Q: How does a small helical binder hold a surface where greasy side chains lie among charged and polar ones? That is the problem posed by a mostly helical site on Moraxella 2-amino-4-hydroxy-6-hydroxymethyldihydropteridine diphosphokinase.

The target: MIHQYIIALGSNHDSQMSFKIALDELKSWGDVDLSSVIIGKDFTGKTELIYHNAVMMIKLYKPMNYDKFNGVLKNIETQCGREQNNLKKDSLKKVAILKVPMDLDILAYYENDEWCIIKKRLPFKNHEKTGLIEIAPFLLMKPYS

The starting minibinder, 63 residues long: MRELVFEYIRRMFAARDVLDLIDIFEEAIRALLRRRGEPGFKEYLARVYREARRALKERFGRG

Predicted starting complex, target first:
């Protein structure tokens, strides 16, 4: 049974709205603790799009296995994309490949009295580490234990 | 262990940026874990966590 997740949030398009939508939806599923949102330039240099990243811990009101919770996250990602597309249709197709209204990725889950990191997410990316040191620094210790 | 922890705290507050702070923090954690049997381990580990968060806020406005 899994009641707690740590997730990474990322957005490079209308991030204020995307974070609002994601936070509102996730708060309906549990108690959330969000790190500071970091703001940076697209380090590839391909666009002027600004990246916003954060990390969240969520304590679910009711337990949810990985597949179900990941499904919830994917629905929220779709909602973020759908709502933004309704606002500006003309230029969206040109930048659709580069746009990320919201990515929600599971980094870890709490099960059997321990935090389990999703192995394919290791090593944590720099923007994930900056959120983790704020809200769950013990995850940065876990690979060295 | 006291001297080790104070040196890491000093280095965290002198970090050049957030990524440097994280590198120093992770180095501190590794060093502490090698000494987990020593007196004060839990207290010093908790202090490193608190001081990292304090450095993050004071130096870089985070948290």
């Amino acid at each position: 049974m899994i009641h707690q997740y740590i997730i990474a949030l990322g957005s490079n398009h209308d991030s204020q709205m995307s974070f609002k939508i994601a936070l509102d939806e996730l708060k309906s599923w549990g108690d959330v603790d969000l790190s500071s949102v970091i703001i940076g330039k697209d380090f590839t240099g391909k666009t002027e799009l600004i990246y916003h990243n954060a990390v969240m811990m969520i304590k679910l009101y009711k337990p949810m296995n990985y597949d179900k919770f990941n499904g919830v996250l994917k629905n929220i990602e779709t909602q973020c994309g759908r709502e933004q597309n309704n606002l500006k249709k003309d230029s969206l197709k040109k930048v659709a490949i580069l746009k990320v209204p919201m990515d929600l990725d599971i980094l870890a889950y709490y099960e059997n009295d321990e935090w389990c990191i999703i192995k394919k997410r290791l090593p944590f990316k720099n923007h994930e580490k900056t959120g983790l040191i704020e809200i769950a620094p013990f995850l940065l210790m876990k690979p060295y234990s | 262990m006291r001297e080790l922890v104070f040196e890491y705290i000093r280095r965290m507050f002198a970090a050049r940026d957030v990524l440097d702070l994280i590198d120093i923090f992770e180095e501190a954690i590794r060093a502490l874990l090698r000494r987990r049997g020593e007196p004060g381990f839990k207290e010093y580990l908790a202090r490193v966590y608190r001081e990292a968060r304090r450095a993050l806020k004071e130096r870089f406005g985070r948290g």

A: It has to cover the nonpolar parts while leaving polar groups with partners or water. The binder's second helix runs along the target from Asn126 to Tyr144, with its third helix and terminal loop alongside. All structures and changes in binding described here are predictions rather than measurements.

Q: What does Tyr49→Phe do in the binder's third helix?

A: It makes the design less likely to bind, by the model, so the start remains the running best. Tyr49 rests against the target's Pro137, whereas the phenylalanine variant cannot be placed reliably. Only a hydroxyl is removed, which suggests that it matters, though no hydrogen bond to the target explains why.

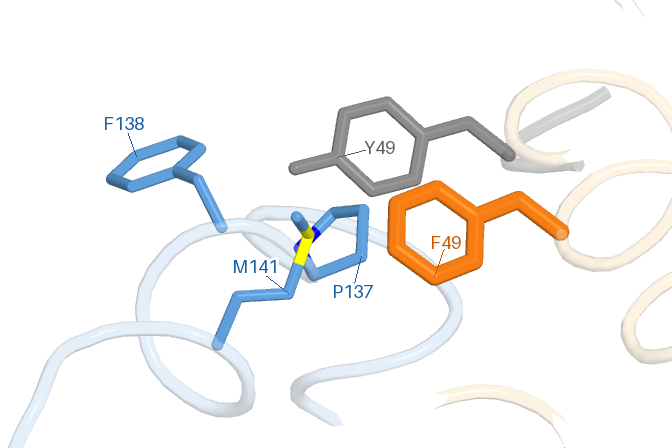
Tyr49→Phe near target Pro137, Phe138 and Met141, with the old side chain gray, the new one orange and target residues blue. In every panel, a dashed line is a polar contact in that particular model; the text follows the consensus of the predictions, so the two can differ.

Q: And Ile29→Leu, in the second helix?

A: By the model, this design is far more likely to bind, and it becomes the running best. Isoleucine touches the target's Met141, while leucine reaches Leu140 too. Branching farther from the backbone probably fits this nonpolar patch better.

Elsewhere, binder Glu26 and Arg53 gain packing against target Lys129 and Glu134, respectively. Binder Ile22 loses target Ile133, and binder Arg62 loses its packing on Glu134 and its hydrogen bond to the target's Thr130 backbone.

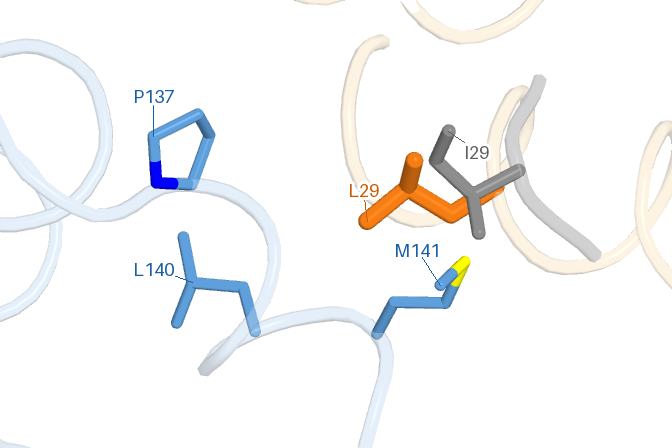
Ile29→Leu beside target Pro137, Leu140 and Met141.

Q: With Leu29 carried forward, how does neighboring Arg30→His fare?

A: The model finds it about as likely to bind, and arginine stays. Arg30 lies against the target's Tyr144 and hydrogen-bonds to it, while histidine only grazes it. Binder Glu26 also loses its packing and hydrogen bond with Tyr144, so these contacts appear dispensable in this variant.

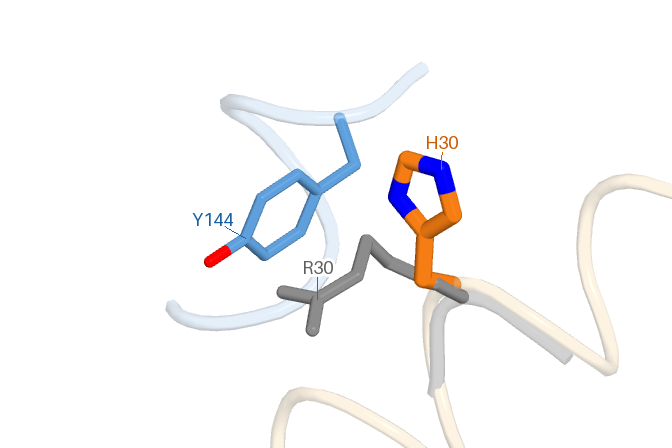
Arg30→His beside target Tyr144.

Q: What about Ile22→Glu, earlier in that helix?

A: Binding becomes far less likely, by the model. Ile22 sits against the target's Lys129 and Thr130, and with glutamate no dependable pose emerges. A nearby lysine might seem inviting for an acid, but the cost of partly burying the charge probably outweighs any attraction.

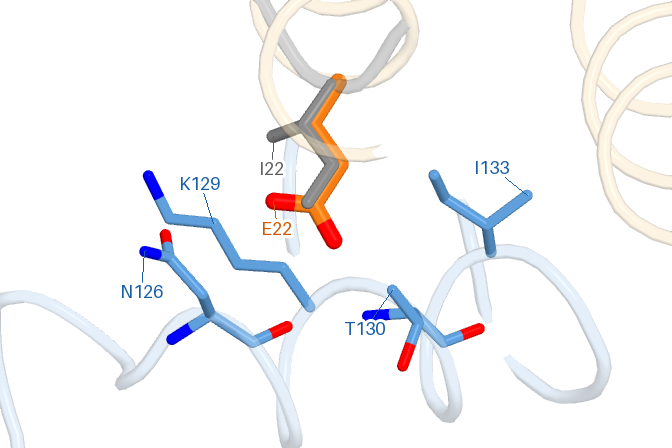
Ile22→Glu laid onto the earlier design's pose, with target Asn126, Lys129, Thr130 and Ile133.

Q: What happens with Arg30→Glu?

A: The model rates it far less likely to bind. Arginine's contact with target Tyr144 gives way to an uncertain placement. Since histidine loses most of that contact harmlessly, the negative charge is a likelier cause, perhaps through repulsion from the binder's own Glu26 a turn away.

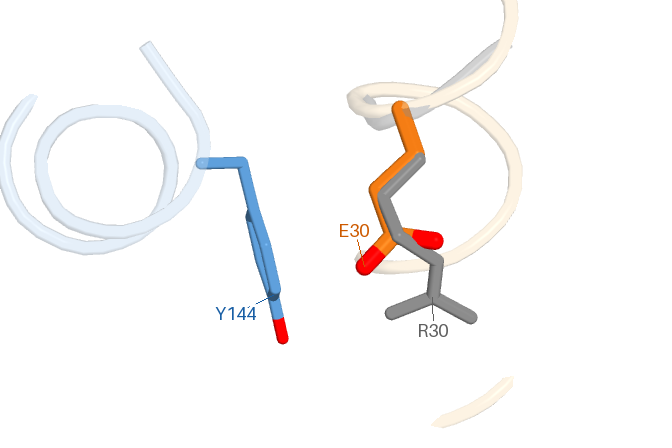
Arg30→Glu superimposed on the earlier design's pose, beside target Tyr144.

Q: How does the round with Arg53→Lys, in the third helix, go?

A: This variant is more likely to bind, by the model, and is the new running best. Both side chains lean on the target's Glu134, offering a positive charge near an acid. The slimmer lysine may fit more easily, but the contacts do not explain the gain.

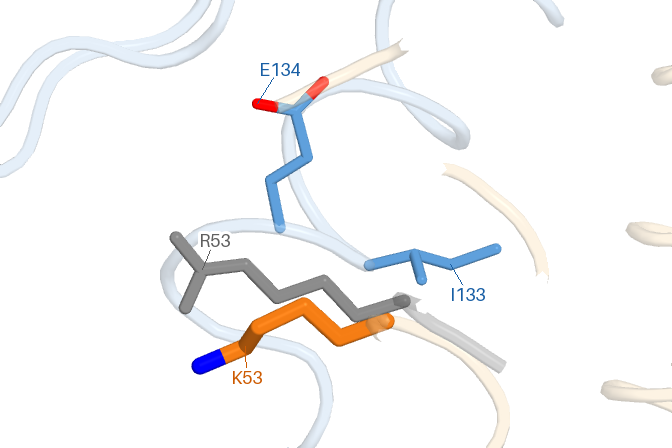
Arg53→Lys near target Ile133 and Glu134.

Q: On the design with Leu29 and Lys53, what does Arg30→Phe do?

A: It leaves the design far less likely to bind, according to the model. Phenylalanine could in principle stack on target Tyr144, arginine's partner, yet no convincing complex results. Taken with histidine and glutamate, this suggests that the position prefers a polar side chain that is not acidic.

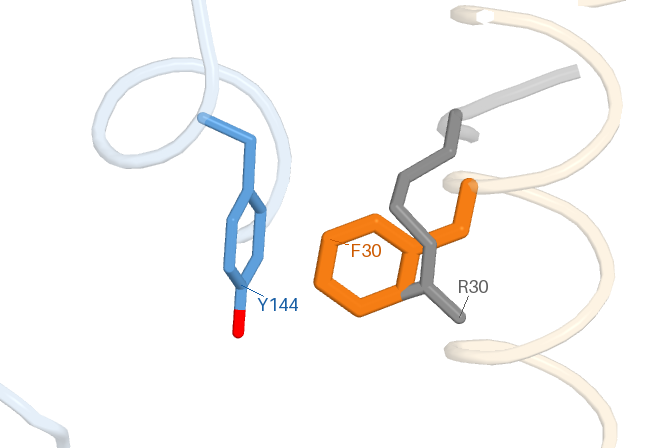
Arg30→Phe beside target Tyr144.

Q: And Glu26→Thr, in the middle of the second helix?

A: By the model, that design is far less likely to bind. Glu26 nestles against two target residues, forming a salt bridge with Lys129 and a hydrogen bond with Tyr144. The threonine variant has no reliable pose, plausibly because a short, neutral side chain can neither span that gap nor pair with the lysine's charge.

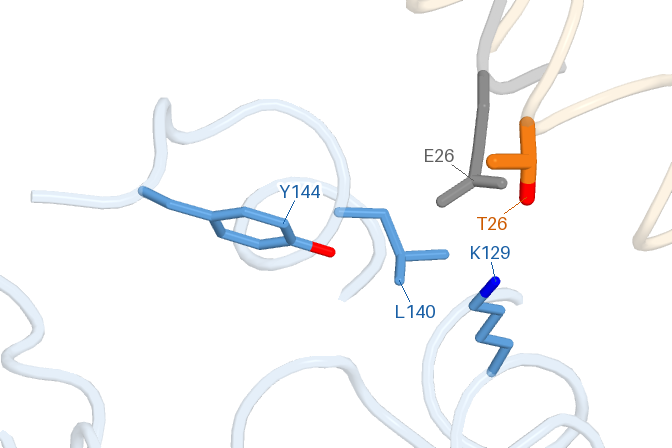
Glu26→Thr with target Lys129, Leu140 and Tyr144.

Q: What comes of Ile9→Leu, in the first helix?

A: The design is less likely to bind, in the model's estimate. Neither residue keeps contact with the target, so the interface offers no explanation. The mutation may disturb how the binder's own helices fit together.

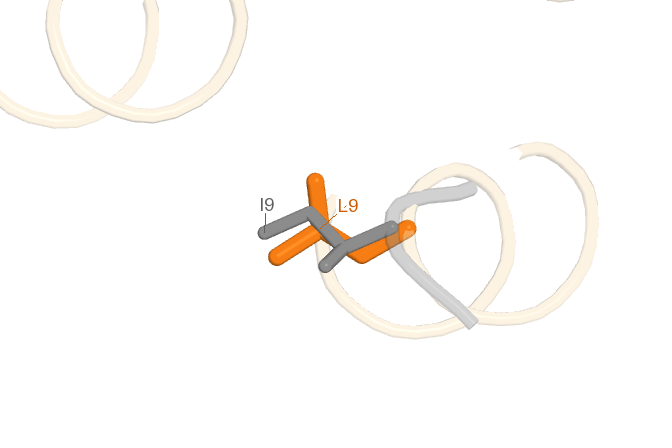
Ile9→Leu, with no target residue near enough to draw.

Q: What about Arg62→Val, in the terminal loop?

A: The model judges it more likely to bind, and Val62 joins the running best. Arginine by now rests on target Ile38, whereas valine only brushes target Ser36, Thr130 and Glu134. Meanwhile, binder Val18 and Phe25 pick up packing on target Thr130 and Pro137, respectively, so the benefit may come from better seating of the second helix.

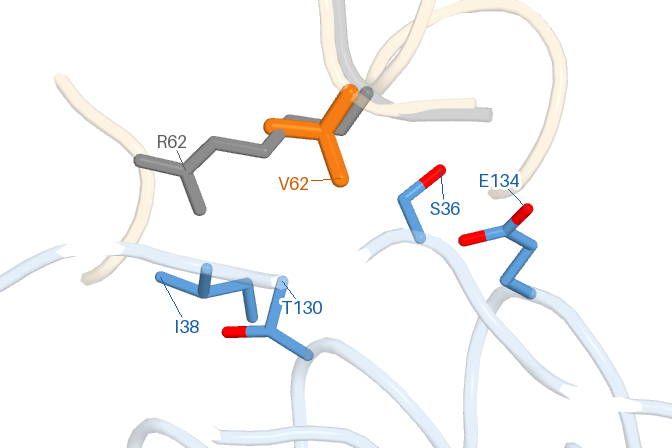
Arg62→Val among target Ser36, Ile38, Thr130 and Glu134.

Q: With Leu29, Lys53 and Val62 in place, how does Lys53→Tyr compare?

A: It is far less likely to bind, by the model. Lysine lies against target Glu134, but the tyrosine variant cannot be positioned with confidence. Losing the positive charge, adding a bulky ring, or both could be responsible.

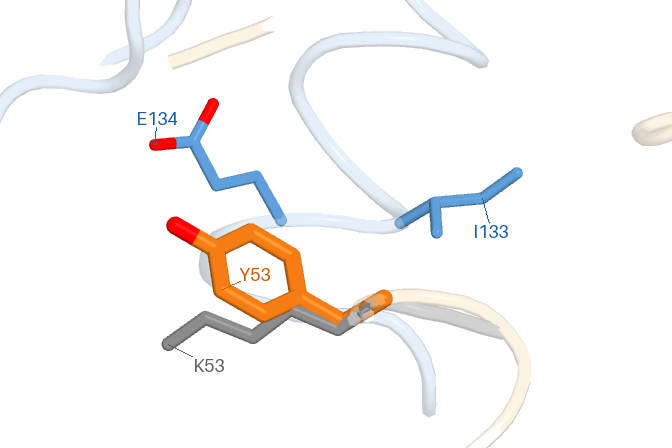
Lys53→Tyr laid onto the earlier design's pose, near target Ile133 and Glu134.

Q: And Val62→Thr, back in the loop?

A: Binding is less likely, by the model. Valine's glancing contacts are replaced by a backbone hydrogen bond to target Ser36. The two side chains are similar in shape, so the added polarity may cost more than that bond returns.

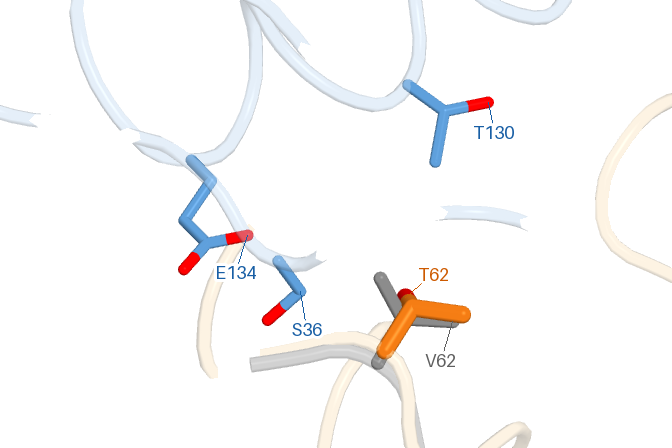
Val62→Thr near target Ser36, Thr130 and Glu134.

Q: What does Gly63→Asn do at the binder's C-terminus?

A: The model makes this variant far less likely to bind. Both residues form a backbone hydrogen bond to target Ser36, so the contacts leave the drop unexplained. Glycine's small size and conformational freedom may suit this end of the chain.

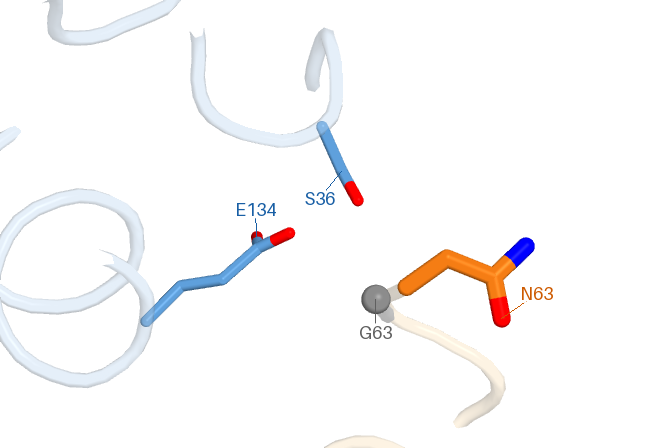
Gly63→Asn near target Ser36 and Glu134.

Q: How about Leu45→Tyr, in the third helix?

A: That mutation makes binding far less likely, by the model. Leu45 meets the target's Met141, and with tyrosine there is no trustworthy pose. A larger, rigid ring with a polar tip probably crowds a patch shared with binder Leu29.

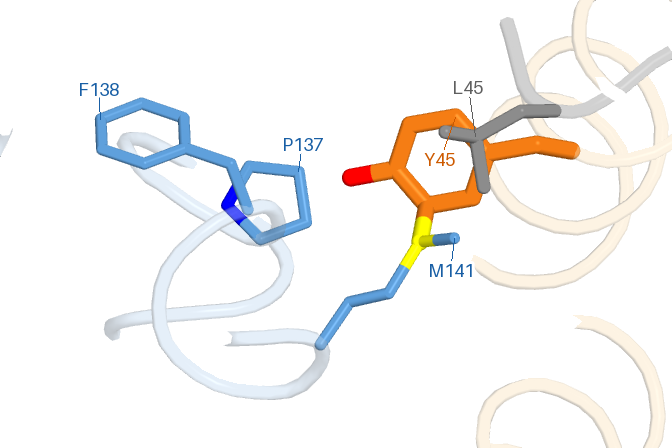
Leu45→Tyr with target Pro137, Phe138 and Met141.

Q: What does the round with Val62→Ser show?

A: The design is less likely to bind, by the model. Valine touches the target lightly, while serine makes no lasting contact. With arginine and threonine also ranking below valine, a modest nonpolar side chain seems preferred here.

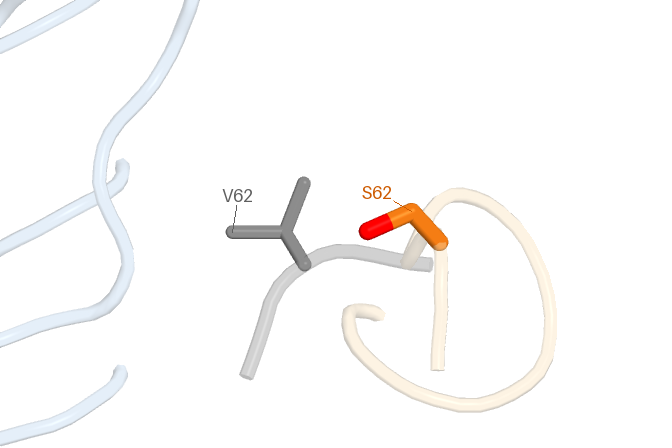
Val62→Ser, with the old binder laid onto the new pose and no target residue close enough to draw.

Q: And Leu19→Ala, near the start of the second helix?

A: By the model, the chance of binding is essentially unchanged, and leucine is kept. Leu19 rests on target Asn126, which alanine scarcely reaches. Binder Ile22 gains contact with Asn126, perhaps making up the difference.

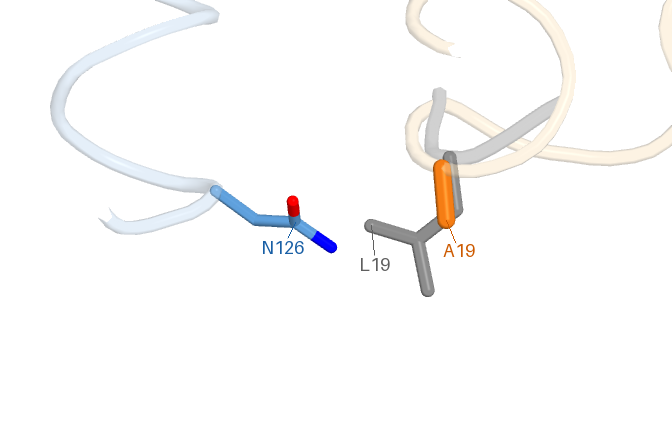
Leu19→Ala beside target Asn126.

Q: Which design ranks highest overall?

A: The one carrying Ile29→Leu, Arg53→Lys and Arg62→Val. By the model, it is far more likely to bind than the start, and its interface is predicted with confidence.

Its sequence: MRELVFEYIRRMFAARDVLDLIDIFEEALRALLRRRGEPGFKEYLARVYREAKRALKERFGVG

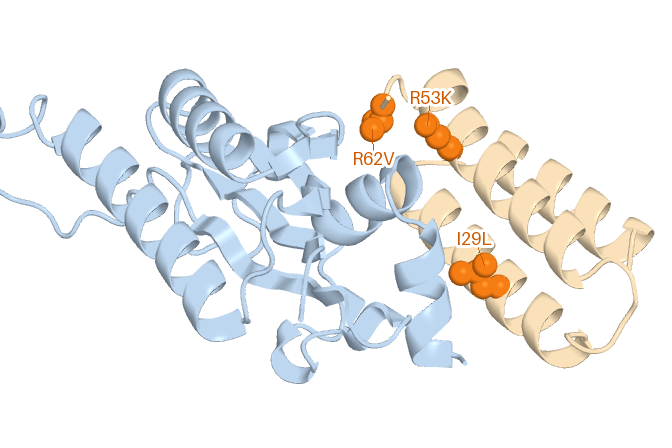
The whole final complex, with the target pale blue, the binder pale orange and side chains that differ from the start as orange spheres.

Q: So what does this target want from a binder?

A: The predictions favor a nonpolar center, with binder Leu29 on target Leu140 and Met141, binder Leu45 on that same methionine, and binder Tyr49, hydroxyl included, on target Pro137 and Phe138. The binder's Val18, Phe25, Leu33 and Leu56 add packing, though no mutation tests them.

Around that center, they favor binder Ile22 against target Lys129, binder Glu26 bridging target Lys129 and Tyr144, and binder Lys53 beside target Glu134. The binder's loop does best with Val62 and Gly63, position 30 accepts arginine or histidine, and position 19 takes leucine or alanine.

On the binder, the predictions argue against glutamate at 22 or 30, phenylalanine at 30 or 49, tyrosine at 45 or 53, threonine at 26, polar side chains at 62, asparagine at 63 and, away from the interface, leucine at 9.